The target is a bacterial mRNA interferase.

Target sequence: MKRGEIYYADLDPTAGNETKKIRPVVIISNNANNIAANTITIVPITSNVNKVYPFEVLLNSNDSGLSKTSKAQCHQIRTISKNRISNRKVQGIVSNLILSKINSALKLHLDLS

Starting minibinder sequence: GREPTAEEFWERFQRGEYEAEKRALLEEFRTLLAAEGLPYDEAEAEAFLAENARGGVDDIDDLRDALNALFFDKVLRARQ

Predicted complex (target, then binder):
């Protein structure tokens, strides 16, 4: 797993009766972490593109390797166990341009200079 | 579980089948705005949820995500 790669992940197992939600995610943690740690940091992707806010990044199908136009929701950044990526088949790899936009959206959300 | 299609979700939304969930989302949004000292407009928030429900989402969690994104945008704009 490398920074900028997209996988399906099992997100949001809730307490109670909620159905688990499988969503595409882009890996944003550095590659030293991605090699050495049992966790990775991700941004979830949604196909709801009615609005794309400054803390989100639009991804067309060529950007993501997904079938639909989508967006990275950088304000929903999470650190998850690698075990939540049960299917280790990469769906796509975002370009350096897209990673630069993700970096800017994360800086905005996290109040970083 | 089995999810409705986006079209089925919109039809159920229009019939009022999600009113309890909608009301809970609007209350959460109002509470978040109040905590930031930002104005709440119920009619605007309801129209926003309807626009997203029509726009191809297929569950309440997608509506929550849309409303949370709107909240963060309002906070961001208020900082500038």
């Amino acid at each position: 797993m490398k920074r900028g790669e997209i996988y399906y992940a099992d997100l949001d197992p809730t307490a109670g009766n909620e159905t688990k939600k499988i969503r595409p995610v882009v890996i944003i943690s550095n590659n030293a972490n991605n090699i050495a740690a049992n966790t990775i940091t991700i941004v979830p992707i949604t196909s709801n593109v009615n609005k794309v806010y400054p803390f989100e990044v639009l991804l067309n199908s060529n950007d993501s390797g997904l079938s639909k136009t989508s967006k990275a929701q950088c304000h929903q950044i999470r650190t998850i166990s690698k075990n939540r990526i049960s299917n280790r088949k990469v769906q796509g790899i975002v370009s350096n341009l897209i990673l630069s936009k993700i970096n800017s959206a994360l800086k905005l959300h996290l109040d970083l200079s | 579980g089995r999810e409705p299609t986006a079209e089925e979700f919109w039809e159920r939304f229009q019939r009022g089948e999600y009113e309890a969930e909608k009301r809970a989302l609007l209350e959460e949004f109002r509470t978040l705005l109040a905590a930031e000292g930002l104005p709440y407009d119920e009619a605007e928030a309801e129209a926003f949820l309807a626009e997203n429900a029509r726009g191809g989402v297929d569950d309440i969690d997608d509506l929550r995500d849309a409303l949370n994104a709107l909240f963060f945008d309002k906070v961001l704009r208020a900082r500038q």

Every structure and binding outcome here comes from a computed prediction, not a measurement.

The first trial is D65L, in helix 4 of the binder, where the aspartate forms a hydrogen bond with the target's Q76. Computed binding goes down sharply, and the starting design remains the baseline. The model cannot place this variant on the target with confidence, so there are no leucine contacts to inspect. A plausible reading is that a greasy side chain is a poor match for this polar patch.

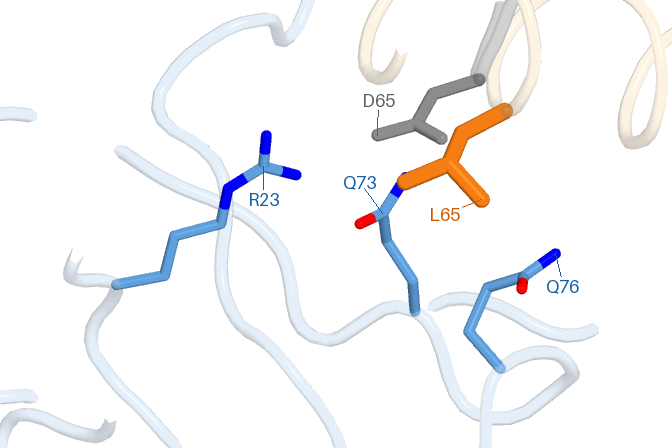
D65L near the target's R23, Q73 and Q76, with the old side chain in gray, the new one in orange and target residues in blue. These views use one predicted model apiece and draw its polar contacts as dashes; the text follows the consensus of the predictions, so the two can differ.

One turn along the same helix, A69N replaces an alanine that rests against the target's Y53 and F55. Predicted binding is greatly reduced, and the alanine stays. Again no reliable arrangement of the complex emerges. The small methyl group probably lets the helix lie close to the aromatic rings, whereas asparagine needs more room and brings an amide that is costly to bury.

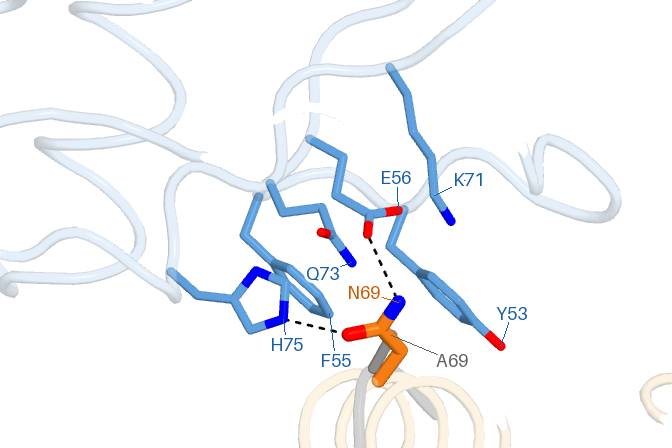
A69N, with nearby target residues including Y53, F55 and H75.

F72E, also in helix 4, puts a charge in place of a phenylalanine that contacts the target's F55 and H75. Computed binding goes up, and F72E becomes part of the baseline. The glutamate still lies against F55 and adds a hydrogen bond to the target's H109. Elsewhere, binder D58 gains a salt bridge to target R23 and binder A69 meets target H75, while binder D65 loses its hydrogen bond to target Q76.

Glutamate may suit this spot because its carbon stem can cover a ring while its tip reaches a polar partner. The result also suggests that losing the Q76 hydrogen bond is not, on its own, what hurts D65L.

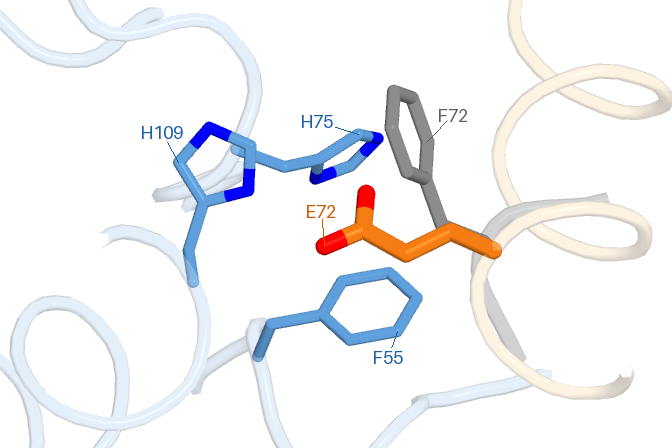
F72E beside the target's F55, H75 and H109.

E19D shortens a glutamate in the binder's helix 2 that has no stable contact with the target. Predicted binding is essentially unchanged, and the substitution is not kept. The aspartate finds no partner either, as one might expect of a conservative swap away from the interface.

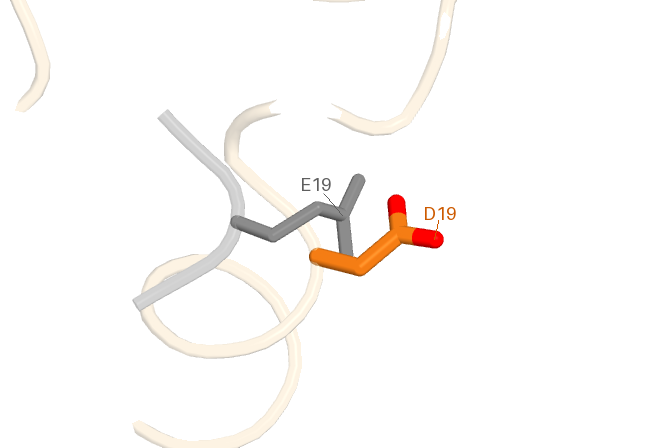
E19D, with no target residue close enough to be drawn.

D62E lengthens an acid in helix 4 that forms salt bridges with the target's K21 and R23. Computed binding holds about level, so the baseline keeps D62. The glutamate lies along K21 and still pairs with its charge, but no longer bridges to R23. Closer contact with the lysine may make up for the lost arginine.

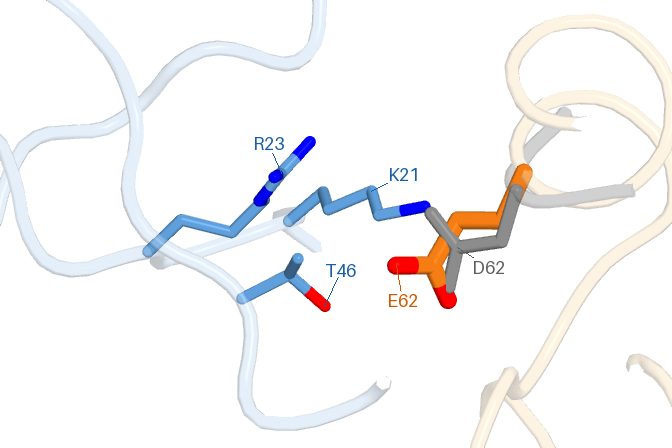
D62E near the target's K21, R23 and T46.

A66E places an acid at a helix 4 position where alanine makes no consistent contact with the target. By the model, this design is more likely to bind, and A66E joins F72E in the baseline. The new side chain forms a salt bridge with the target's K71 and a hydrogen bond with its Q73. It also comes close to the target's E56, which carries the same charge. Reaching polar partners that alanine cannot touch appears to outweigh that repulsion.

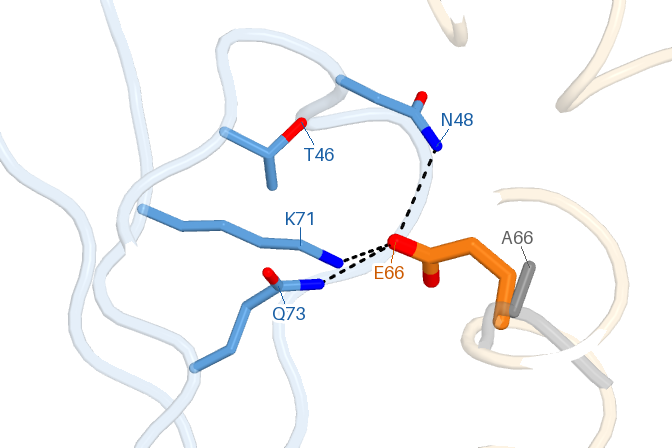
A66E among the target's T46, N48, K71 and Q73.

In the binder loop leading into helix 4, D59P replaces an aspartate that pairs with the target's K21. Computed binding drops steeply, and D59 is retained. Proline makes no lasting contact, and the surrounding interface shifts. Binder D61 takes up a salt bridge with K21, and binder V57 moves from target N48 to target K20. The binder's N52 and D58 also lose hold of the target's N50 and R23, respectively. Proline both removes a charge and restricts the backbone, so the damage may come from reshaping the loop as well as from breaking the original salt bridge.

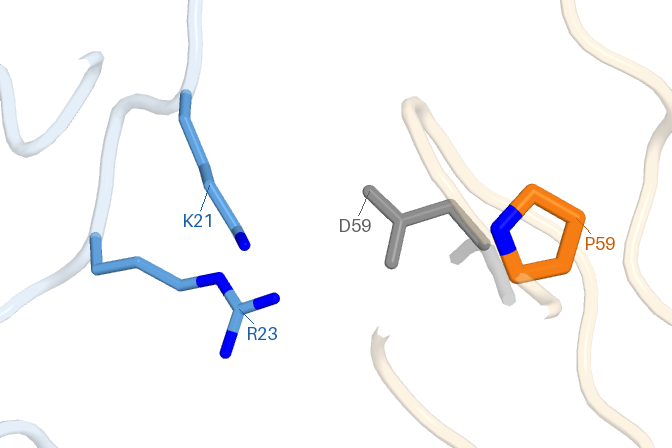
D59P beside the target's K21 and R23.

E7A removes a charge from helix 1, at a glutamate that does not engage the target in any steady way. The design is about as likely to bind as before, by the model, and the baseline stands. Alanine makes no contact either, suggesting that this side chain has little to do with recognition.

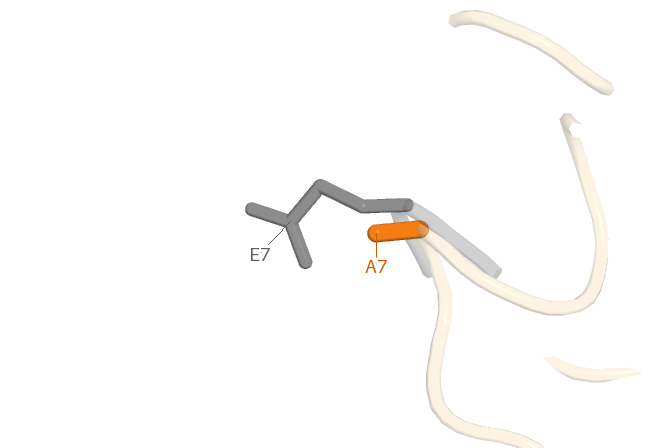
E7A, with no target residue within drawing distance.

The next trial returns to E19D, now on a baseline that includes A66E, with the binder's E19 still lacking a regular partner on the target. Once more, predicted binding hardly moves, and the glutamate stays. The aspartate remains out of contact, in agreement with the earlier trial.

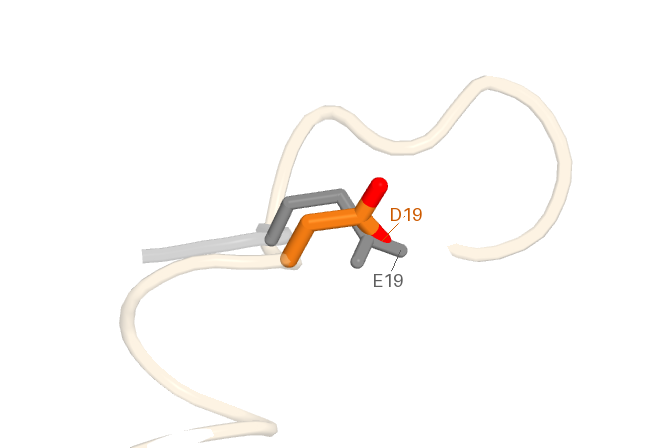
E19D on the binder, with no target residue near enough to show.

E3G strips the side chain from a residue in the binder's N-terminal loop that only grazes the target's K20 and K21. Computed binding stays much the same, and the substitution is left behind. Glycine has no steady contact with the target. Opposite charges that merely brush past each other seem to contribute little here.

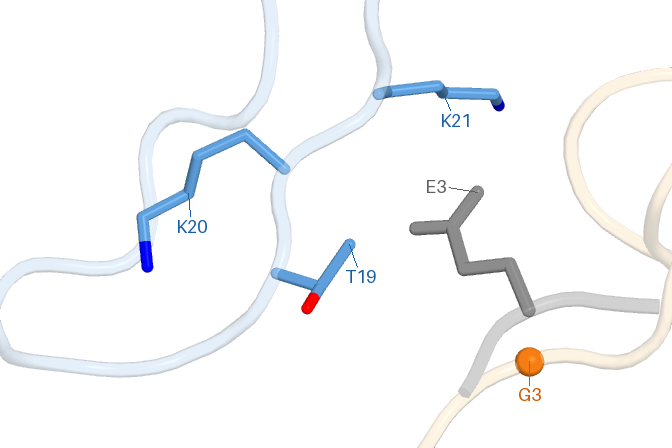
E3G near the target's T19, K20 and K21.

Back in helix 4, D73Y puts an aromatic ring where aspartate sits against the target's Y53 and F55. Predicted binding is about the same, so D73 remains. Tyrosine keeps those contacts and also reaches the target's P54, while binder D65 loses a contact with target Q76 that it has had since A66E. The gain and the loss may cancel, and covering more of the target evidently does not guarantee a better prediction.

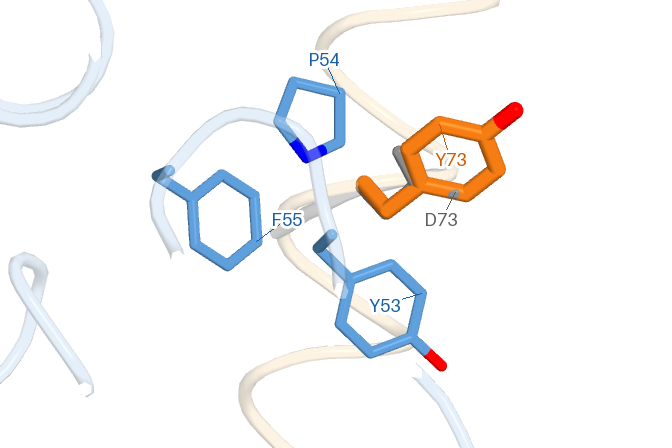
D73Y beside the target's Y53, P54 and F55.

L70W enlarges a helix 4 leucine that touches the target's Y53. Predicted binding is improved, and L70W is carried forward with F72E and A66E. Tryptophan touches the same tyrosine, so the list of partners does not explain the gain. Its broad, flat ring may simply cover Y53 more fully than leucine can.

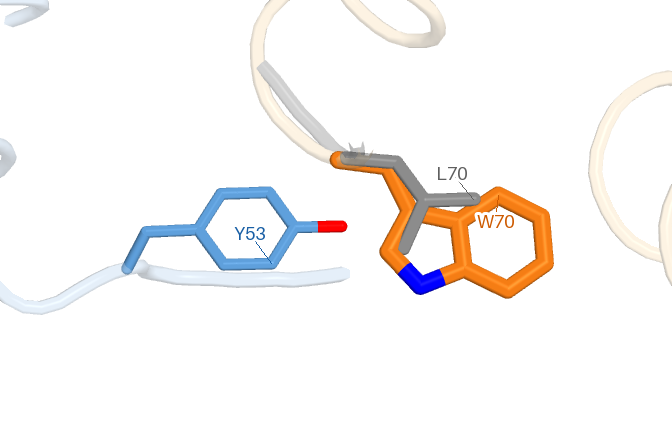
L70W next to the target's Y53.

Near the end of helix 4, R79M replaces an arginine that forms a salt bridge with the target's D111. Computed binding shows no real change, and the baseline keeps its arginine. Methionine finds no stable partner, and binder D65 slips away from target Q76. A salt bridge at the end of a helix may be largely exposed to water, which would explain why it is so cheap to lose.

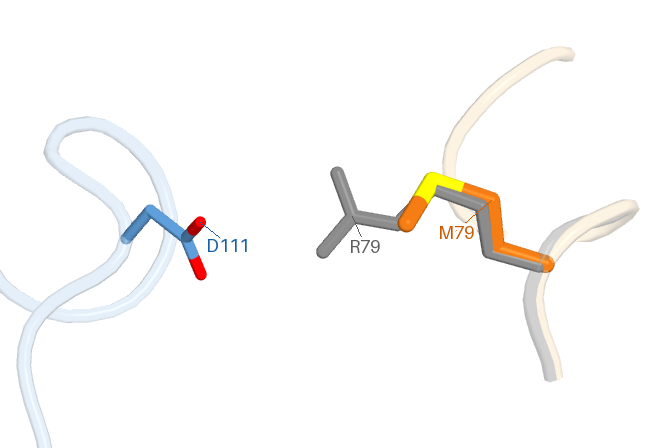
R79M near the target's D111.

D73F tries phenylalanine in place of the binder aspartate that lies against the target's Y53 and F55. By the model, the design is neither clearly more nor less likely to bind, and the substitution is not adopted. Like tyrosine, phenylalanine contacts the target's Y53, P54 and F55. This time nothing is lost elsewhere, which suggests that the added P54 contact is worth little in itself.

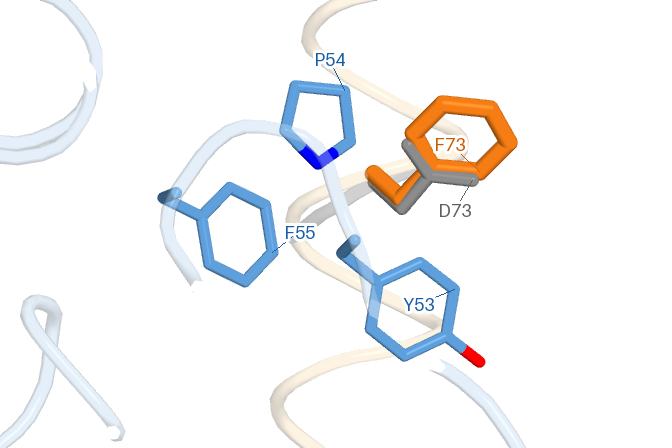
D73F alongside the target's Y53, P54 and F55.

D73L gives the same position a branched aliphatic side chain, again replacing the aspartate next to the target's Y53 and F55. Computed binding goes down, so D73 stays. Leucine touches the same target residues as the aromatic variants do, but binder E66 loses a hydrogen bond to target N48 that it makes in the current baseline. Losing the charge is unlikely to be the whole cause, since tyrosine and phenylalanine are tolerated. Leucine's branched shape may instead fit the rings less well and nudge the helix.

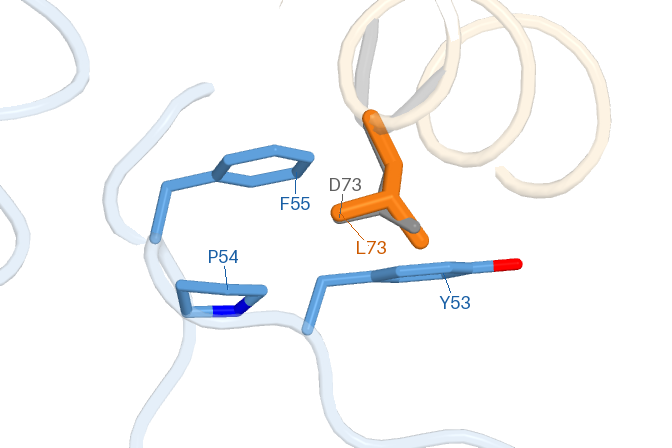
D73L with the target's Y53, P54 and F55.

E66D shortens the binder glutamate that now hydrogen bonds to the target's N48 and pairs with its K71, close to its E56. Predicted binding is reduced, and E66 is kept. Aspartate only skims N48 and makes no salt bridge. The binder's N52, V57 and D65 also lose their respective contacts with the target's N50, N48 and Q76. With the charge unchanged, reach is the likely issue, which fits glutamate doing better than both alanine and aspartate.

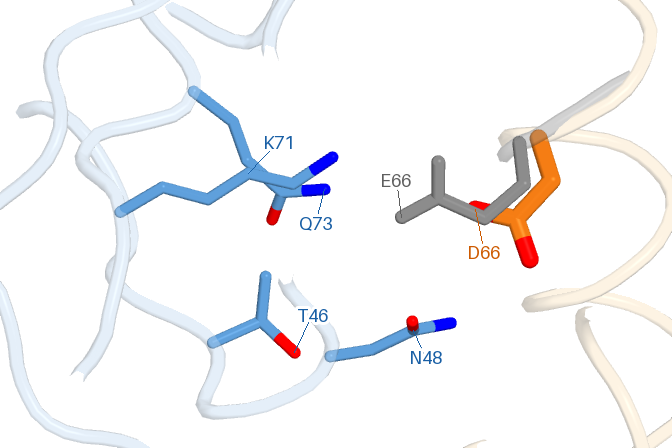
E66D among the target's T46, N48, K71 and Q73.

D58A trims a binder loop aspartate that forms a salt bridge with the target's R23. Computed binding is roughly unchanged, and the baseline stays as it is. Alanine makes only glancing contact with the arginine. The binder's D62 also pairs with R23 in the baseline, which may make the acid at position 58 dispensable.

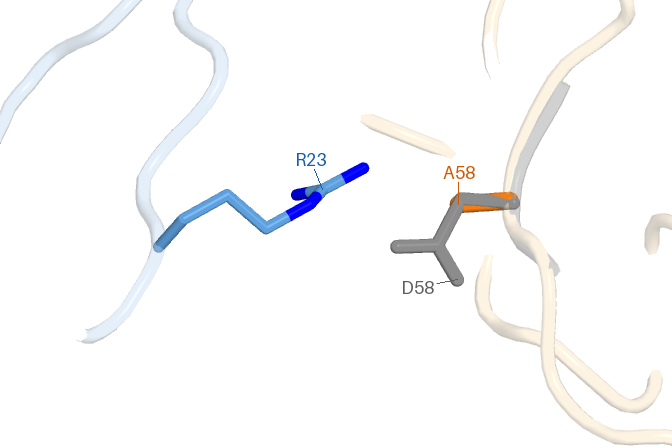
D58A beside the target's R23.

The best design overall carries A66E, L70W and F72E, all in helix 4. Its predicted binding is greatly improved over the start, and its interface is modelled with confidence.

Final sequence: GREPTAEEFWERFQRGEYEAEKRALLEEFRTLLAAEGLPYDEAEAEAFLAENARGGVDDIDDLRDELNAWFEDKVLRARQ

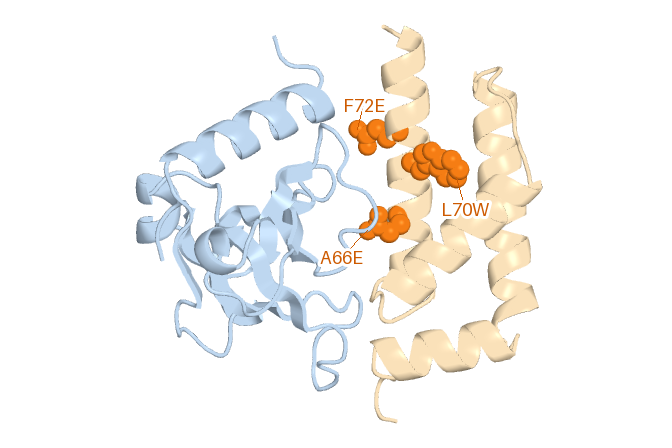
The final complex, with the target in pale blue, the binder in pale orange and the side chains changed by A66E, L70W and F72E as orange spheres.

Against this target, the predictions favor a helix laid across the target's aromatic Y53 and F55, with acidic side chains reaching the polar residues around them. On the binder, that means a small alanine at position 69, a large aromatic at 70 against target Y53, and glutamate at 72, where it can touch target F55 and hydrogen bond to target H109. Binder position 66 does best with an acid long enough to reach target K71 and N48, while position 73 accepts aspartate or an aromatic ring about equally.

The predictions also favor keeping the binder's D65 near target Q76, and its D59 in an acidic stretch facing target K21 and R23, although each is tested against only one replacement. The salt bridges from binder D58 and R79 each appear dispensable, and the substitutions tried at binder positions 3, 7, 19 and 62 make little difference. The choices to avoid most are leucine at 65, asparagine at 69 and proline at 59, followed by a shorter acid at 66 and leucine at 73.